The chemical problem at this site was to cover a mixed surface, where exposed leucine, tyrosine, methionine and proline side chains lay among charged and polar groups on helices and loops. A binder had to bury the greasy parts without leaving the polar ones short of partners. The target was a response regulator from Natrialbaceae, possibly just one domain of it, and the binder was a 63-residue miniprotein.

Target sequence: MADDERTHTVTGSHQRTIVVADDEPLYADAHSRMLADRYDVKTVYSGAAALEAVDDSVDVLLVDRRMPSLSGDELLETLAERGATCRTIVVSAIDPSTDALEVKTDGYLTKPVTQRQLADCIERVLE

Starting binder: LEELIEKMRKLAEKDPKLRKEFERYQKVAPEDGGDSERDRKNDYYMYYPLYVRMERYLKRLNQ

Structure prediction before any mutation:
């Protein structure tokens, strides 16, 4: 007989899962900390670790372009070949006008990035 | 945060390339941003990686 309408106050139940991939721990950790208040964040420090971390539970991948061994460009290409469904955002010091990205991505942010820029881009690509 | 920015400003005075990069970061950061502890932490996270890179850059030039 109890009415469960009081459960409607849980407004944060749709927490998205974000993977942050950057081989420079200072940047990876900084971006992850900016997002931790709002998202479930998984932090990885290589392209290979990112390949292992991205599965059907991941909503957005934030990836740096220049990583040793497996670059962000190669990671994005590999994920596309595997049919990954997550959205992708490049976060890089490289201006796309000077070194074009040949693979598709859903968003591109040039370092430095603020928390607002990261969150706004994430929400945009998930629309 | 203010101590980090002051250290970075002093490093930026030593080299024009560092000064340009530091100014680029300052243009992205909100000047009148919230004074909340969270806003200040987010600004610190944005600046700190550049601070480390500035120190490394100057050390390499002084070798």

All structures and outcomes here were computed by a prediction model, and none was confirmed by experiment. Each candidate was compared with the parent sequence, meaning the best design up to that point.

The first candidate had phenylalanine in place of Tyr25, and it was a far poorer predicted binder. From the binder's second helix, the tyrosine had hydrogen-bonded to target Tyr27 and rested against target Pro112. With phenylalanine, the model could not place the binder reliably. Only a hydroxyl had been removed, which suggested that the hydrogen bond helped fix the binder's position.

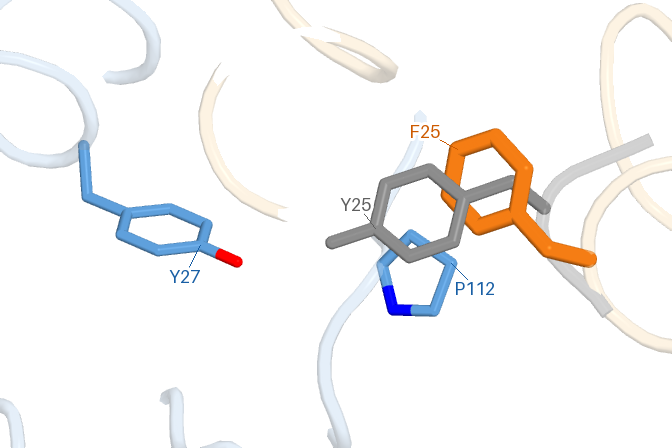
Phenylalanine in place of Tyr25 near target Tyr27 and Pro112, with the old side chain gray, the new one orange and target residues blue. Throughout, dashed lines are the polar contacts of just the one model drawn; only those that persist from model to model count as bonds in the text.

Glutamate in place of Met46, together with alanine in place of Pro49, was computed to be strongly unfavorable. Both sat in the binder's third helix, the methionine against target Pro112 and Val113 and the proline against target Leu26 and Tyr27. No dependable complex emerged. A charge on nonpolar surface and a smaller side chain could each have hurt, but their effects could not be separated.

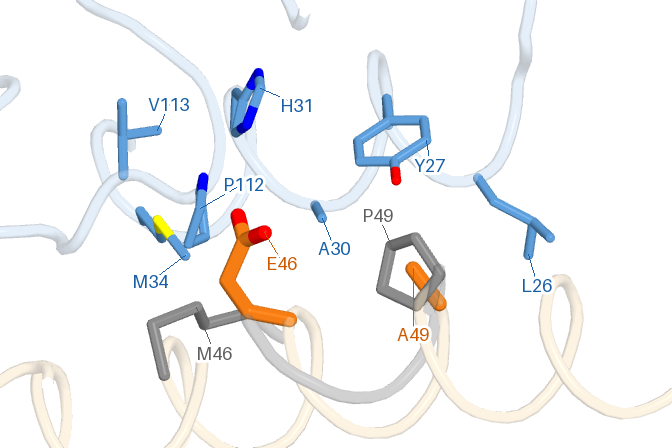
Glutamate in place of Met46 and alanine in place of Pro49, overlaid on the parent's pose near target Leu26, Tyr27, Pro112 and Val113.

Lysine in place of Arg53 was superior by the score. The third-helix arginine had lain against target Tyr27 and hydrogen-bonded to it. Lysine kept the packing and traded the hydrogen bond for a salt bridge with target Glu24, so its slender chain apparently served both the ring and the acid. This candidate became the parent sequence.

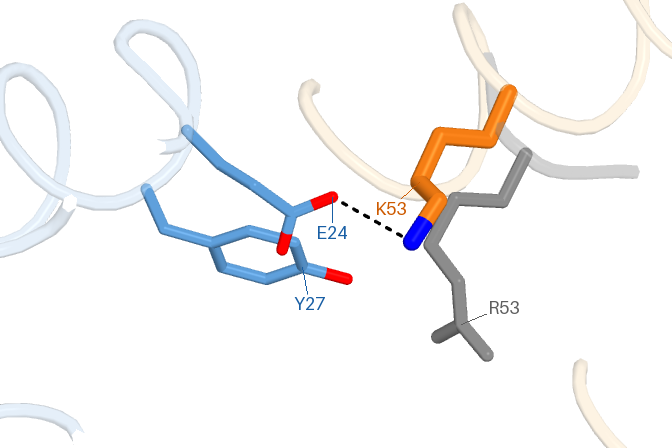
Lysine in place of Arg53, with target Glu24 and Tyr27.

With glutamate in place of Tyr45, the design was less likely to bind, by the model. The third-helix tyrosine had covered target Ala30, Arg33 and Met34. Glutamate still touched the latter two and formed a salt bridge with Arg33, but lost Ala30. An exposed ion pair probably did not repay the loss of the broad ring.

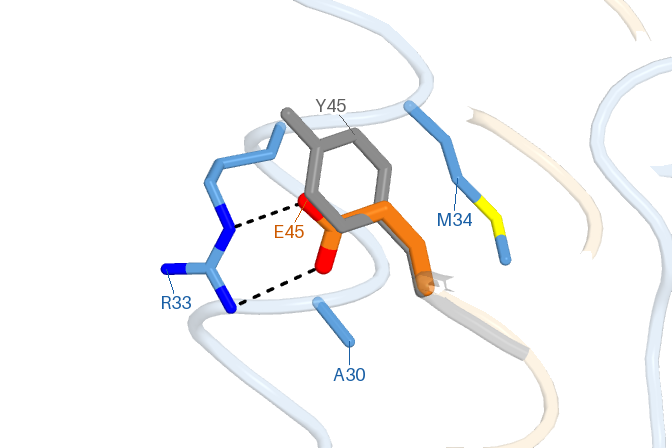
Glutamate in place of Tyr45, with target Ala30, Arg33 and Met34.

Glutamine in place of Arg24, combined with asparagine in place of Met46, was much inferior by the score. The arginine had reached from the second helix to hydrogen-bond with the backbone of target Lys111, and the methionine had leaned on target Val113. The binding mode became uncertain. Either a shorter donor or a polar amide beside valine could have been responsible.

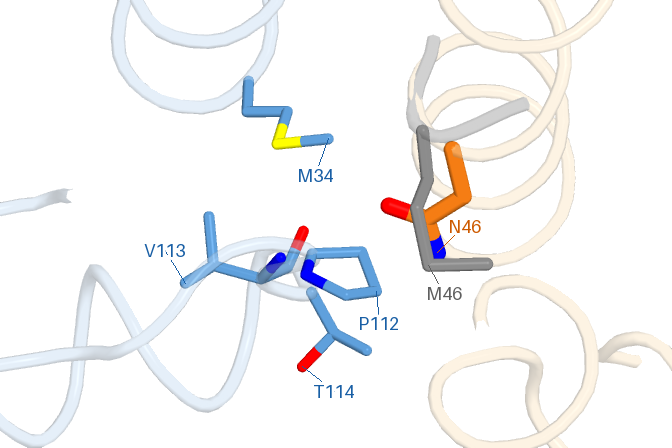
Asparagine in place of Met46, overlaid on the parent's pose near target Met34, Pro112, Val113 and Thr114.

Lysine in place of Pro49 made a much poorer predicted binder. The proline had nestled among target Leu26, Tyr27 and Ala30, and the model found no convincing arrangement without it. A long, charged chain was presumably hard to accommodate in that snug, largely nonpolar spot.

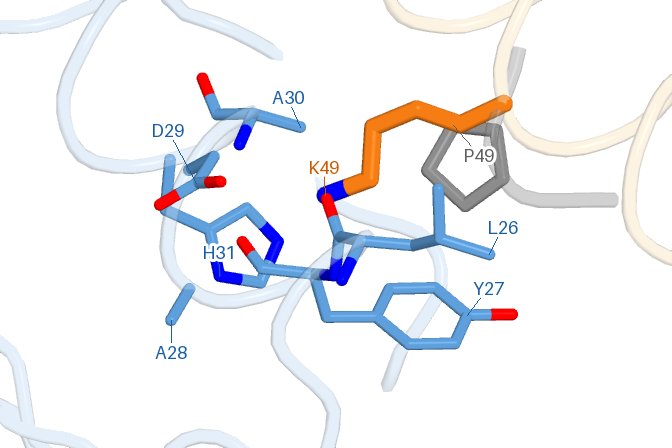
Lysine in place of Pro49, overlaid on the parent's pose near target Leu26, Tyr27 and Ala30.

The next candidate carried glutamate in place of Pro30 and glutamate in place of Tyr45, and it was computed to be favorable. Glu45 again lost target Ala30, touched Arg33 and Met34, and paired with Arg33. Position 30, in the second helix, made no lasting target contact before or after. Nearby binder Asp32, however, now packed against and hydrogen-bonded to target Thr114, and gained a backbone hydrogen bond with target Arg116.

Since Glu45 alone had been unfavorable in the same parent, the swap at position 30 made the difference, at least in this pairing. Removing proline may have let the backbone settle so that Asp32 reached the target. Both swaps were carried forward.

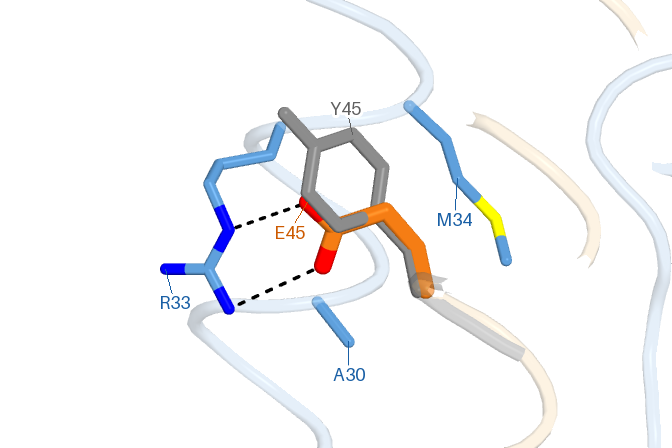
Glutamate in place of Tyr45, with target Ala30, Arg33 and Met34.

Aspartate in place of Leu50 was far less likely to bind, by the model. This third-helix leucine had only grazed target Tyr27, yet the candidate had no trustworthy docking. So light a contact did not explain the result. The leucine may have supported the binder's own fold, a job that a short acid does badly.

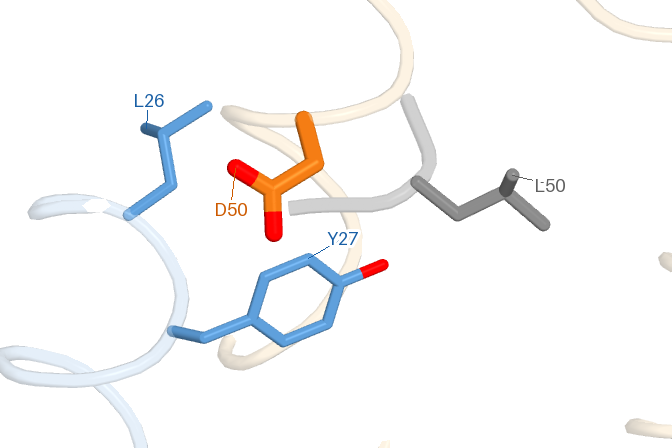
Aspartate in place of Leu50, overlaid on the parent's pose near target Leu26 and Tyr27.

Leucine in place of Tyr25 was computed to be highly unfavorable. It preserved the packing on target Pro112 but lost the hydrogen bond to target Tyr27, and a new contact between binder Met46 and target Thr114 did not compensate. Like phenylalanine, leucine offered nonpolar bulk with no hydroxyl, strengthening the inference that this position needed both.

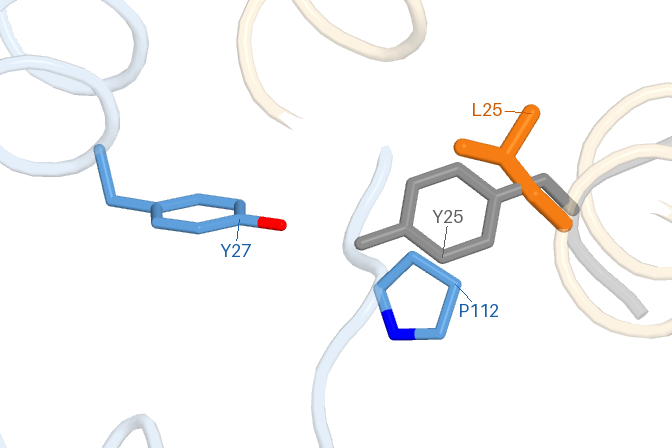
Leucine in place of Tyr25, with target Tyr27 and Pro112.

Methionine in place of Tyr48 was inferior by the score. From the third helix, the tyrosine had just brushed target Leu26, whereas methionine made no consistent contact. A rigid ring may have covered this edge better than a flexible chain, though the contact evidence was thin.

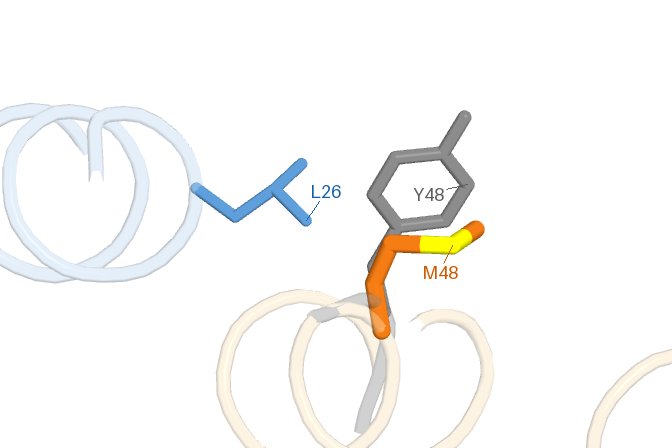
Methionine in place of Tyr48, with target Leu26.

Phenylalanine in place of Val52 gave a poorer predicted binder. Both side chains packed against target Leu26 from the third helix, so the contacts offered no clear reason. The larger ring found no additional partner and perhaps fitted less neatly.

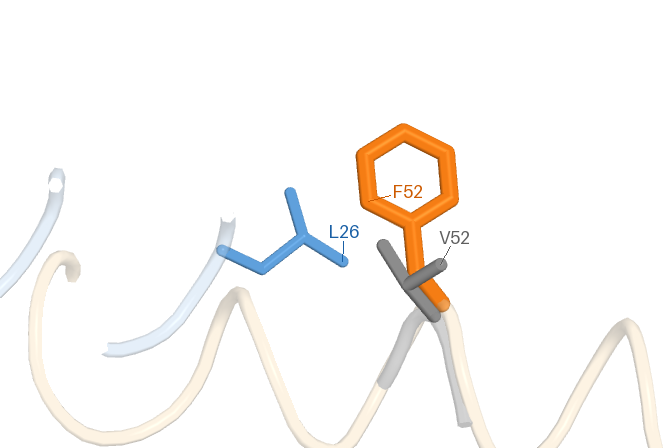
Phenylalanine in place of Val52, with target Leu26.

A candidate with arginine in place of Val28 and valine in place of Pro49 was much less likely to bind, by the model. In the second helix, arginine retained Val28's contact with target Pro112 and added hydrogen bonds to the backbone of target Thr110 and Pro112. Val49 kept target Leu26 and Tyr27 but lost Ala30. Neither swap could be blamed alone, but the added hydrogen bonds did not rescue the pair.

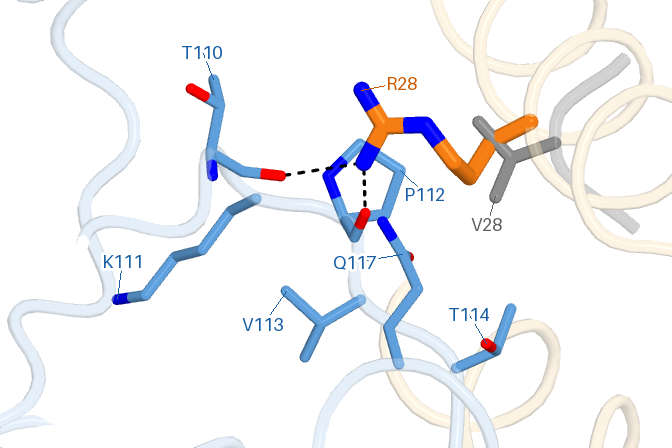
Arginine in place of Val28, with target Thr110, Lys111 and Pro112 and their neighbors.

Tyrosine in place of Pro49 was far inferior by the score. The proline's fit against target Leu26, Tyr27 and Ala30 gave way to an unresolved binding mode. Crowding was plausible, but smaller residues had also appeared in unfavorable pairs, so proline's particular shape or its effect on the helix may have mattered.

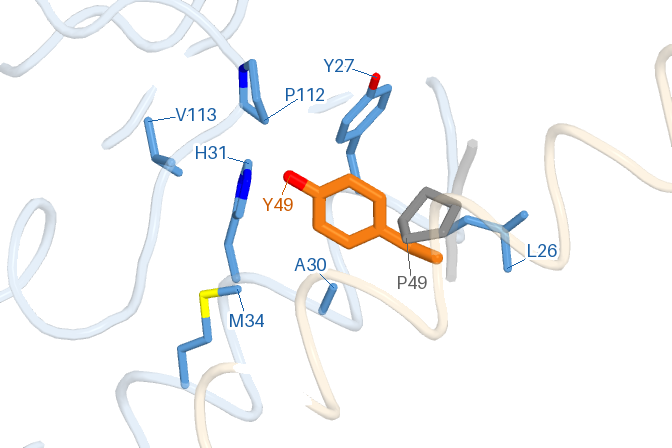
Tyrosine in place of Pro49, with target Leu26, Tyr27, Ala30 and surrounding residues.

Tyrosine in place of Asp43 produced a far better predicted binder. The third-helix aspartate had made no sustained target contact, while tyrosine packed against target Thr114. The ring probably extended the buried surface onto a threonine that the short, water-loving acid had left uncovered. This swap joined the parent sequence.

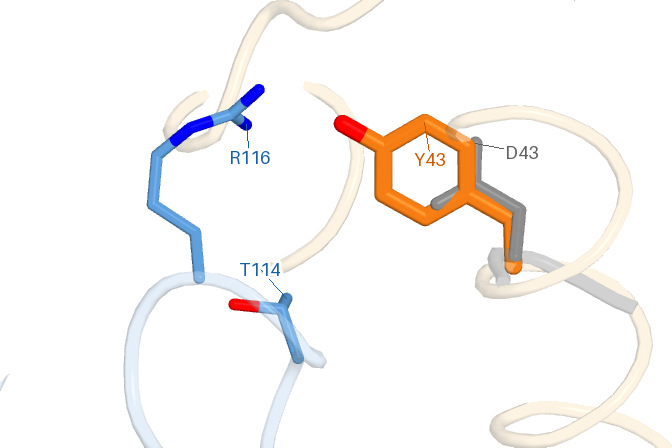
Tyrosine in place of Asp43, with target Thr114 and Arg116.

Threonine in place of Val28, along with glutamate in place of Met46, was computed to be very unfavorable. Valine had touched target Pro112, and methionine both Pro112 and Val113. With these nonpolar partners made polar, the model settled on no credible complex. Every candidate that changed Met46 had now fared badly, although always with a second swap present.

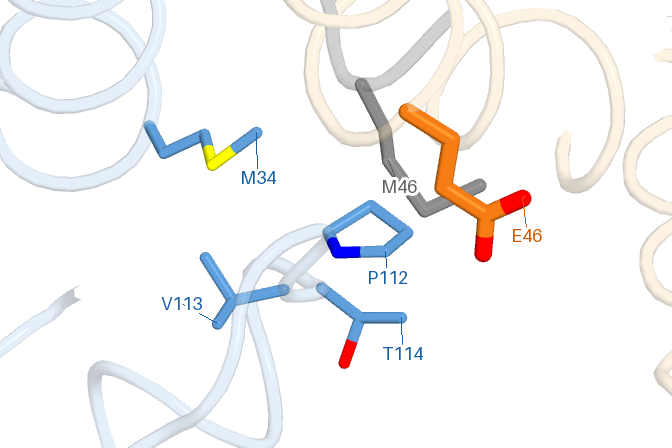
Glutamate in place of Met46, with target Met34, Pro112, Val113 and Thr114.

Leucine in place of Val52 was far less likely to bind, by the model. Valine's contact with target Leu26 disappeared, and the binder shifted on the target. Taken with phenylalanine, this suggested that compact shape mattered here beyond simple hydrophobicity.

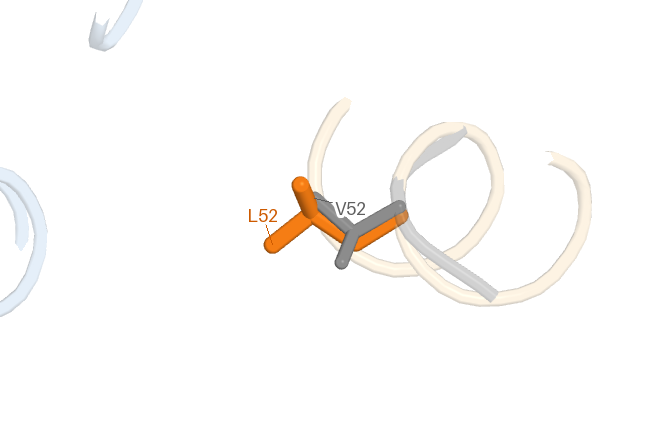
Leucine in place of Val52, with the old binder overlaid on the new pose and no target residue near enough to draw.

Tyrosine in place of Arg24 and tyrosine in place of Asp32 together were markedly inferior by the score. The arginine had bonded to the backbone of target Lys111. The second-helix aspartate had packed against and hydrogen-bonded with target Thr114 and Arg116, also forming a salt bridge with the latter. No reliable placement remained, and losing either polar anchor might have sufficed.

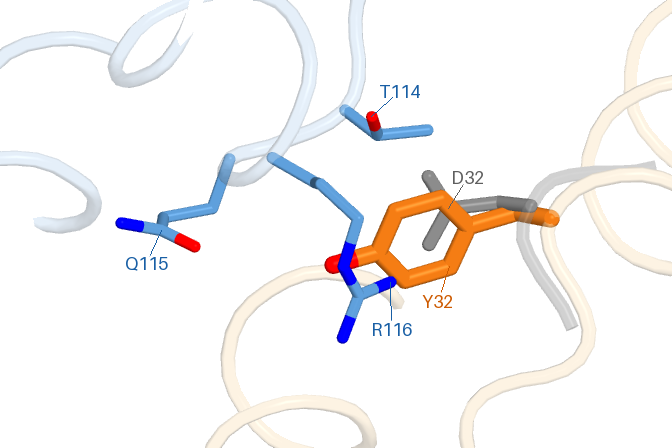
Tyrosine in place of Asp32, overlaid on the parent's pose near target Thr114, Gln115 and Arg116.

Asparagine in place of Asp32 made a much poorer predicted binder. It touched target Thr114 and Gln117, but lost the hydrogen bond to Thr114 and all contact with Arg116. The binder's Arg38 also came close to the target's Arg38, a potentially repulsive pairing. As asparagine is nearly the size of aspartate, the charged carboxylate seemed to be what held this region in place.

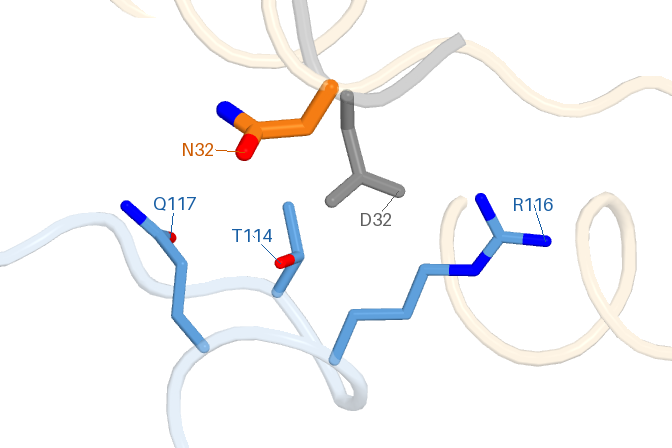
Asparagine in place of Asp32, with target Thr114, Arg116 and Gln117.

The best design overall carried glutamate in place of Pro30, tyrosine in place of Asp43, glutamate in place of Tyr45 and lysine in place of Arg53. It was a far better predicted binder than the start, with a confidently modelled interface.

Final binder: LEELIEKMRKLAEKDPKLRKEFERYQKVAEEDGGDSERDRKNYYEMYYPLYVKMERYLKRLNQ

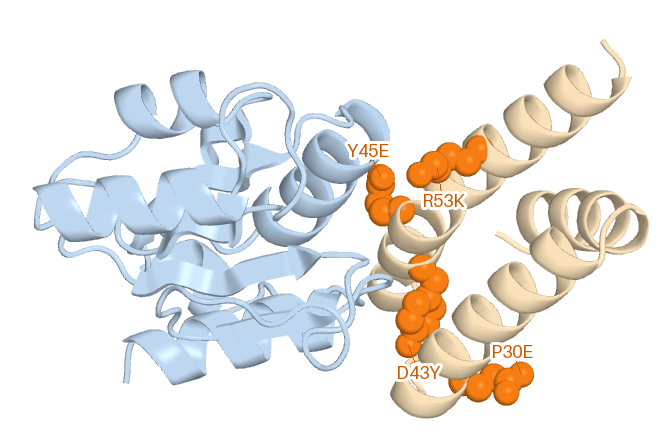
The whole final complex, with the target pale blue, the binder pale orange and side chains that differ from the start as orange spheres.

For this target, the predictions favored a closely fitted nonpolar center, with binder Pro49, compact Val52 and the Tyr48 ring around target Leu26, and Tyr25 bringing a hydroxyl to target Tyr27. Nonpolar Val28 and Met46 against target Pro112 and Val113, and Arg24 at the target Lys111 backbone, also appeared worth keeping, though they were only changed in pairs. At target Thr114 and Arg116, the model preferred a carboxylate at binder position 32 and a tyrosine at 43.

Around the rim, Lys53 was favored opposite target Glu24, while Glu45 opposite target Arg33 was accepted only alongside glutamate in place of Pro30. Binder Arg38 and Asp39 paired with target Asp37 and Arg116, and binder Asn42 touched target Gln115, but none was varied. The predictions argued against removing the Tyr25 hydroxyl or the Asp32 charge, replacing Pro49, enlarging Val52, or putting an acid at position 50.